Interviewer: How does the starting design, an 84-residue minibinder, sit on its target, a bacterial AraC effector-binding domain-containing protein?

Target: MNISIVSLGGLQLVGLKVVGRRSELSHRVPLAWLDLVARLDSIPNAVNPDVLYGVFPESDHLKERVDGVYTYSVCVQVSRLGPVPEGMNARELPPREYALATARGDATAIGAAYMRLAQWEAEQERKTDGGADCLERYERRRQWVTPPYERFDYDILRPLLASTTLQNG

Starting binder: ARNAKKIYVVAVLHELLKELGALSPEQQEVFEDFLAEARANPDADDFYEKVDEMYDRLVAAGASETTRKMTRAFLEGALLGVPD

Here is the predicted structure of the unmutated complex.
């Protein structure tokens, strides 16, 4: 599996934030995706409703307990922030570089992609930024965000610490 | 069985780490013990508690920082961090 460095411009995101124990997120996050999708038409200025983002803190990769508290947001990109629907939040992510891996297959392919990213970080001089957010980027033509989850095909992006010299892939 | 897919996920992690040469003999035994118990009790309600115990034993058996990070990353992605 190839890991690439990609640069993303700033992202303005609107969505639903889920905070809970690991055991709770496995069912609460799918419900949040269903809620977001059902209300996409009510979110002003959505850039592309066929591309959605899961967002979570990079520091969550340091948690090792099933009973740990985790945060996951299900989001759509907007071109500018407007009125936010009830229960939703707005946020802005700065432009930055990410390490990108694609998860394609069953759940073990997701595990392998995250494992490869962790291995890649250990091999490189670039480190992930524990103060920033990870992205899971879903495209409708590849895999949708709502159940059932029988096959996965999406991008995982881990935020990189700034470098003195930008690397181009 | 209740935990069949989850057991398979951990078995795949074990094989990947072995292929990378990332496990000492003691660390391989930690995975083998977990998988044997999980396969003997595939409907157990304590699967995630047993995964946490396995991870703690892996650390106690001297797993390197890289092996620990790869293990956490795989489990978070496949088992503990992805919708079922």
């Amino acid at each position: 599996m190839n890991i690439s460095i990609v640069s993303l411009g700033g992202l303005q995101l609107v969505g639903l934030k889920v905070v809970g124990r690991r055991s709770e997120l496995s069912h609460r996050v799918p419900l949040a995706w269903l809620d977001l999708v059902a209300r996409l038409d009510s979110i002003p200025n959505a850039v592309n409703p066929d591309v959605l983002y899961g967002v979570f803190p990079e520091s969550d990769h340091l948690k090792e307990r099933v009973d740990g508290v985790y945060t996951y947001s299900v989001c759509v990109q907007v071109s500018r922030l407007g009125p936010v629907p009830e229960g939703m939040n707005a946020r802005e992510l700065p432009p930055r570089e990410y390490a990108l891996a694609t998860a394609r297959g069953d759940a073990t392919a997701i595990g392998a992609a995250y494992m490869r990213l962790a291995q890649w970080e250990a091999e490189q001089e670039r480190k992930t930024d524990g103060g920033a957010d990870c992205l899971e980027r879903y495209e409708r033509r590849r895999q949708w965000v709502t159940p059932p989850y029988e096959r996965f095909d999406y991008d995982i992006l881990r935020p990189l610490l700034a470098s003195t010299t930008l690397q181009n892939g | 069985a209740r935990n069949a897919k989850k057991i398979y996920v951990v078995a795949v992690l074990h094989e990947l780490l072995k292929e990378l040469g990332a496990l000492s003999p003691e660390q391989q035994e930690v995975f083998e013990d977990f998988l044997a118990e999980a396969r003997a009790n595939p409907d157990a309600d304590d699967f995630y508690e047993k995964v946490d115990e396995m991870y703690d034993r892996l650390v106690a058996a001297g797993a390197s920082e890289t092996t620990r990070k790869m293990t956490r990353a795989f489990l978070e992605g496949a088992l503990l961090g992805v919708p079922d």

Designer: The binder's helix 1 lies against target T108 and M115, and its helix 3 meets a target loop at R65 and V66. Helix 4 runs along the target helix bearing Y114 and M115 and also reaches target E64 and R22. Structures and effects alike are computed, not measured, with each effect drawn from comparing predicted interfaces.

Interviewer: Binder E76, in helix 4, rests against target R22. What does E76I do?

Designer: It comes out ahead in the prediction and becomes the parent sequence. Isoleucine stays against target R22, hydrogen-bonds to it through the binder backbone, and reaches target Y70. Binder L75 and L80 also gain contact with target V66 and L25, respectively. A nonpolar surface probably suits the ring of Y70.

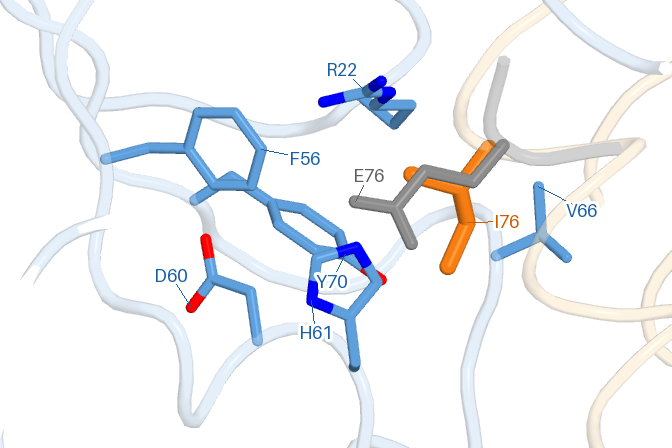
E76I near target R22, V66 and Y70, with the old side chain gray, the new one orange and target residues blue. The close-ups each come from a single predicted structure, whose polar contacts are dashed; only those that persist from model to model count as bonds in the text.

Interviewer: And A60E? That alanine in binder helix 3 has no lasting contact with the target.

Designer: The mutant scores above the parent sequence, so the change is kept alongside E76I. Glutamate makes no lasting contact either, so the interface doesn't explain the gain.

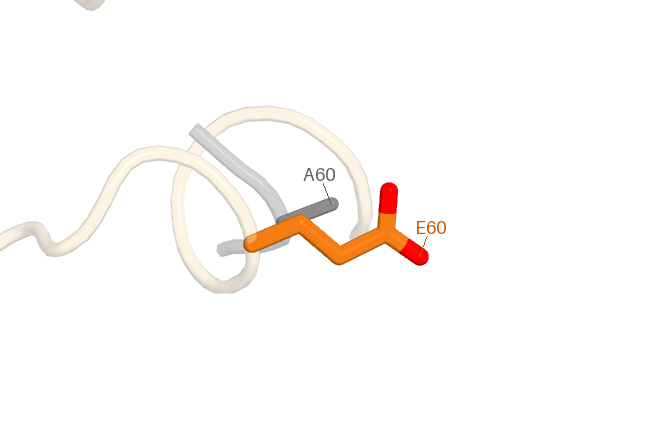
A60E, with no target residue near enough to draw.

Interviewer: Binder K69, in helix 4, only grazes target A118. How does K69L fare?

Designer: It comes out about level, and lysine stays. Leucine finds no consistent partner, which suggests that a hydrophobic side chain has little to cover here.

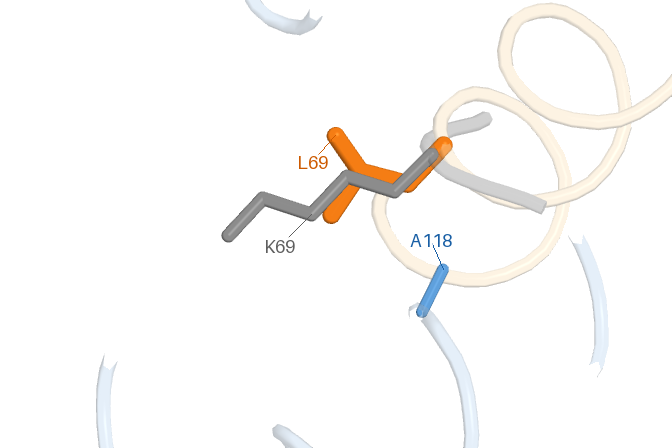
K69L beside target A118.

Interviewer: Y55W replaces a tyrosine in binder helix 3 that hydrogen-bonds to target E64. What happens?

Designer: The calculation disfavors it. Tryptophan merely brushes target E64, and binder R72 loses its salt bridge to that residue, although binder D52 gains one with target R65. The tyrosine, which is retained, may use its hydroxyl to hold E64 in position.

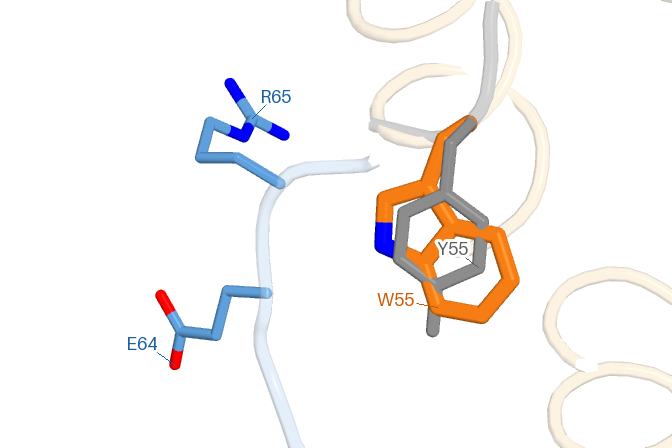
Y55W with target E64 and R65.

Interviewer: Binder V51, in the same helix, sits against target V66. What about V51W?

Designer: That mutant falls far behind in the prediction and is dropped. Tryptophan still touches target V66, and binder Y48 gains contact with target R22, so the contacts don't account for the loss. The large ring may be hard to fit where a valine sat.

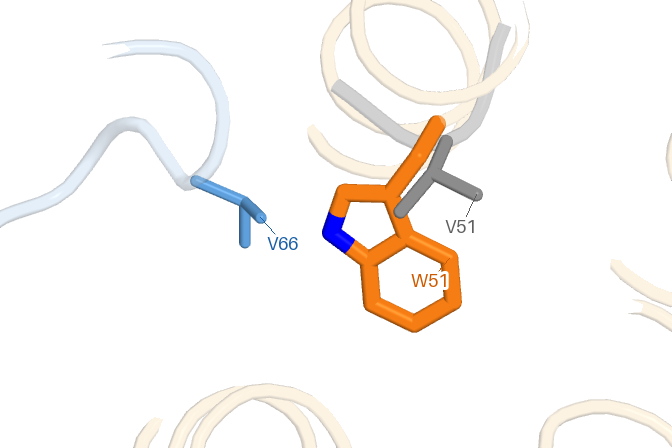
V51W next to target V66.

Interviewer: Binder D52 lies against target R65 and V66 and hydrogen-bonds to the backbone of V66 and D67. What does D52E do?

Designer: It scores about even, so aspartate stays. Glutamate preserves all those interactions, probably because it offers the same carboxylate. Its surroundings shift: binder Y55 gains contact with target V66 as binder Y48 loses it, binder I76 engages target R22, and binder D56 gives up its salt bridge to target R65.

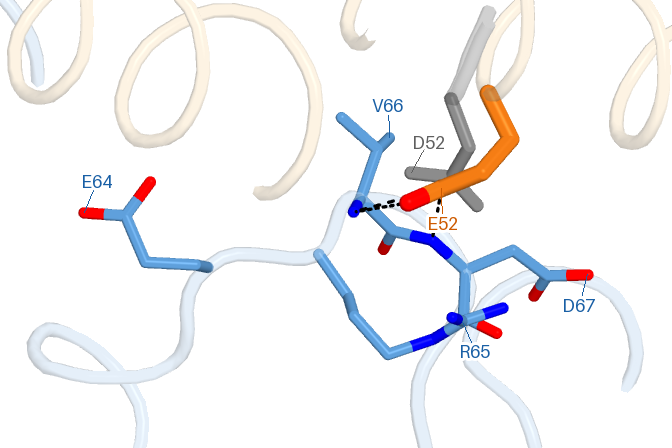
D52E alongside target E64, R65, V66 and D67.

Interviewer: In the parent sequence, binder I76 touches target V66 and Y70. How does I76R compare?

Designer: The calculation has no real preference, and isoleucine remains. Arginine lies against target Y70 and hydrogen-bonds to it and to the backbone of target D60, H61 and K63, while its own backbone bonds to target R22. Those bonds may only repay the cost of taking a charged group out of water.

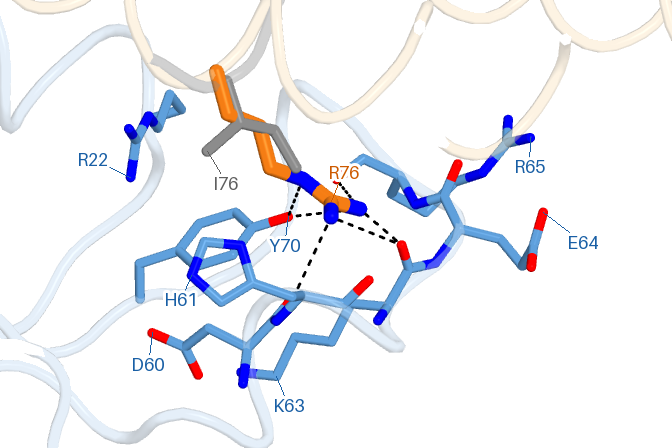
I76R among target R22, D60, H61, K63 and Y70.

Interviewer: And if that isoleucine, against target V66 and Y70, becomes asparagine in I76N?

Designer: The mutant scores far below the parent sequence and is set aside. Asparagine touches and hydrogen-bonds to target R22 but leaves V66 and Y70, while binder R72 loses its links to target H61 and E64. Isoleucine and arginine both cover Y70, whereas glutamate and asparagine don't, so covering that ring is likely what counts here.

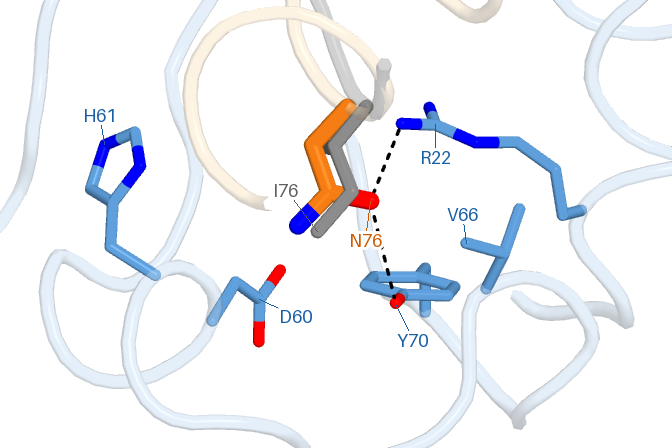
I76N with target R22, H61, V66 and Y70.

Interviewer: What about D52T, at the binder aspartate that bonds to the backbone of target V66 and D67?

Designer: It comes out behind and isn't kept. Threonine touches target D67 without those hydrogen bonds, and binder Y48 and V51 come away from target V66. New contacts, including a salt bridge from binder R68 to target E64, don't make up the difference. A hydroxyl seems a poor substitute for a carboxylate, which readily accepts bonds from backbone amides.

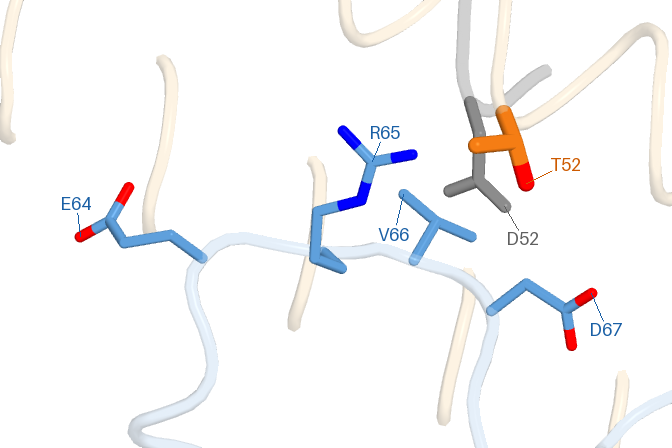
D52T near target E64, R65, V66 and D67.

Interviewer: Binder P83, in the loop at the end of the chain, just brushes target S26. Does P83V matter?

Designer: The prediction is essentially unchanged, so proline stays. Valine only skims target S26 and Y149, probably too lightly to contribute.

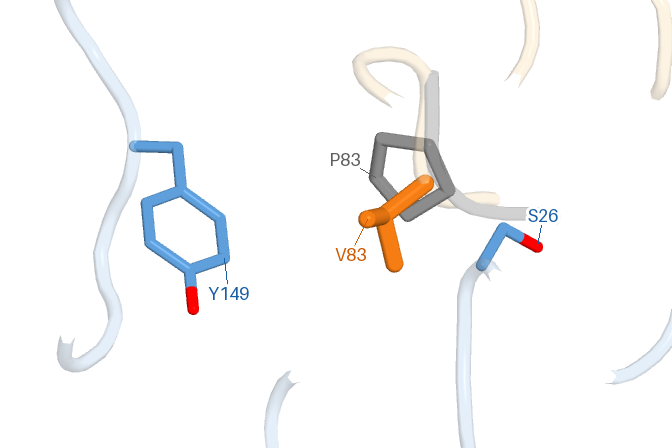
P83V with target S26 and Y149.

Interviewer: Binder M70, in helix 4, leans on target M115 and Q119. How does M70L do?

Designer: It roughly ties with the parent sequence, which keeps methionine. Leucine holds both contacts and adds target A118, but binder L17 leaves target M115 and binder R72 loses its bond to the backbone of target H61. Either hydrophobic side chain appears to serve, with gains and losses perhaps cancelling.

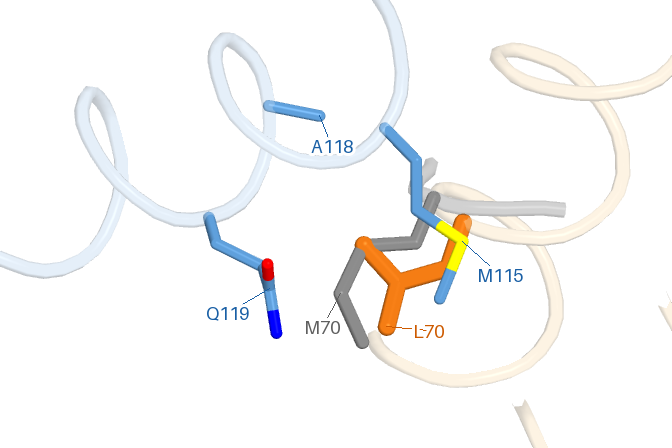
M70L beside target M115, A118 and Q119.

Interviewer: In helix 1, binder Y8 rests on target T108. What does Y8V do?

Designer: It is disfavored by the calculation, and tyrosine stays. Valine has no stable contact with the target, presumably being too short to span the gap that the ring crosses. A new salt bridge between binder D52 and target R65 doesn't compensate.

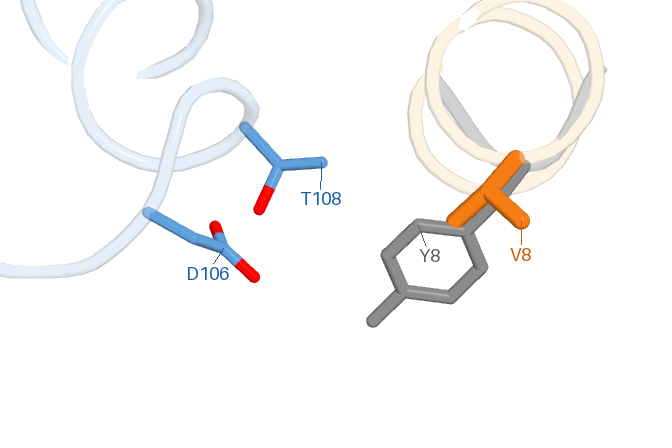
Y8V near target D106 and T108.

Interviewer: Binder G81, in helix 4, makes only glancing contact with target A107, I110 and F152. What about G81K?

Designer: The calculation favors it, and it joins E76I/A60E in the parent sequence. Lysine lies along target I110 and F152, forms a salt bridge with target E136 and hydrogen-bonds to target Y138. Both parts of the side chain seem useful: the hydrocarbon stem covers nonpolar surface, and the charged tip finds polar partners. Binder P83 also settles against target S26, and the backbone of binder I76 bonds to target R22.

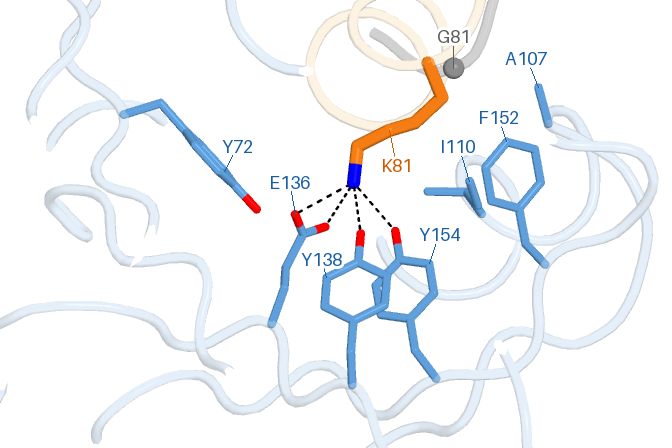
G81K among target I110, E136, Y138 and F152.

Interviewer: Binder L75, also in helix 4, touches target V66. How does L75Y fare?

Designer: This mutant comes out far behind, so leucine is kept. Tyrosine still meets target V66, but binder Y48 loses target D67, and binder D52 ends up close to D67's like charge. The bulkier ring may disturb the fit around that loop.

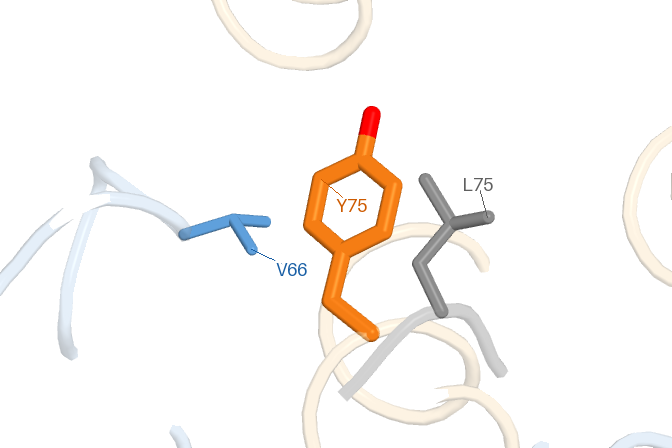
L75Y beside target V66.

Interviewer: And D52W, where the binder's aspartate contacts target R65 and holds the backbone of V66 and D67?

Designer: It scores below the parent sequence and is discarded. Tryptophan lies against target V66 and D67 without the hydrogen bonds, and binder Y48 and V51 lose their hold on the loop. As with threonine, contact alone apparently can't replace the carboxylate.

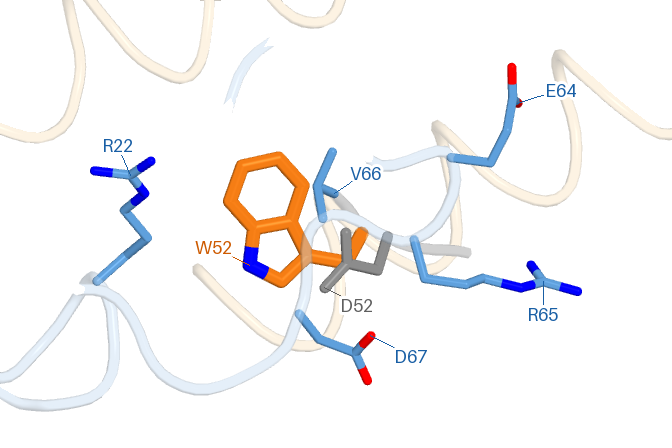
D52W with target R65, V66 and D67.

Interviewer: Which design is the best overall?

Designer: The one carrying A60E/E76I/G81K. It scores far above the starting design, and its interface is predicted with confidence.

Final binder: ARNAKKIYVVAVLHELLKELGALSPEQQEVFEDFLAEARANPDADDFYEKVDEMYDRLVEAGASETTRKMTRAFLIGALLKVPD

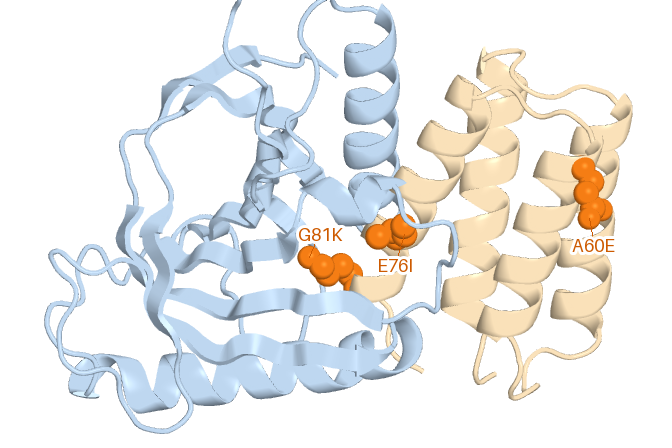
The whole final complex, with the target pale blue, the binder pale orange and side chains that differ from the start as orange spheres.

Interviewer: So what does this target want from a binder?

Designer: In binder helix 4, the predictions favor a side chain at 76 that covers target Y70, either isoleucine or arginine, and a lysine at 81 that reaches past target I110 and F152 to E136. They also favor glutamate at binder 60, for no visible reason at the interface.

At the target loop from E64 to D67, they favor a carboxylate at binder 52 to hold the backbone, tyrosine at 55 to join binder R72 in engaging E64, and modest aliphatic side chains at 51 and 75 against V66. Along the target helix from T108 to Q119, the modelled interface is largely hydrophobic, using binder Y8, V12, L16, L17, L20, M70 and F74, with leucine tolerated at 70.

The binder changes to avoid most, by these predictions, are tryptophan at 51, tyrosine at 75 and asparagine at 76. Shortening Y8 to valine, swapping Y55 for tryptophan and giving up the carboxylate at 52 are disfavored too.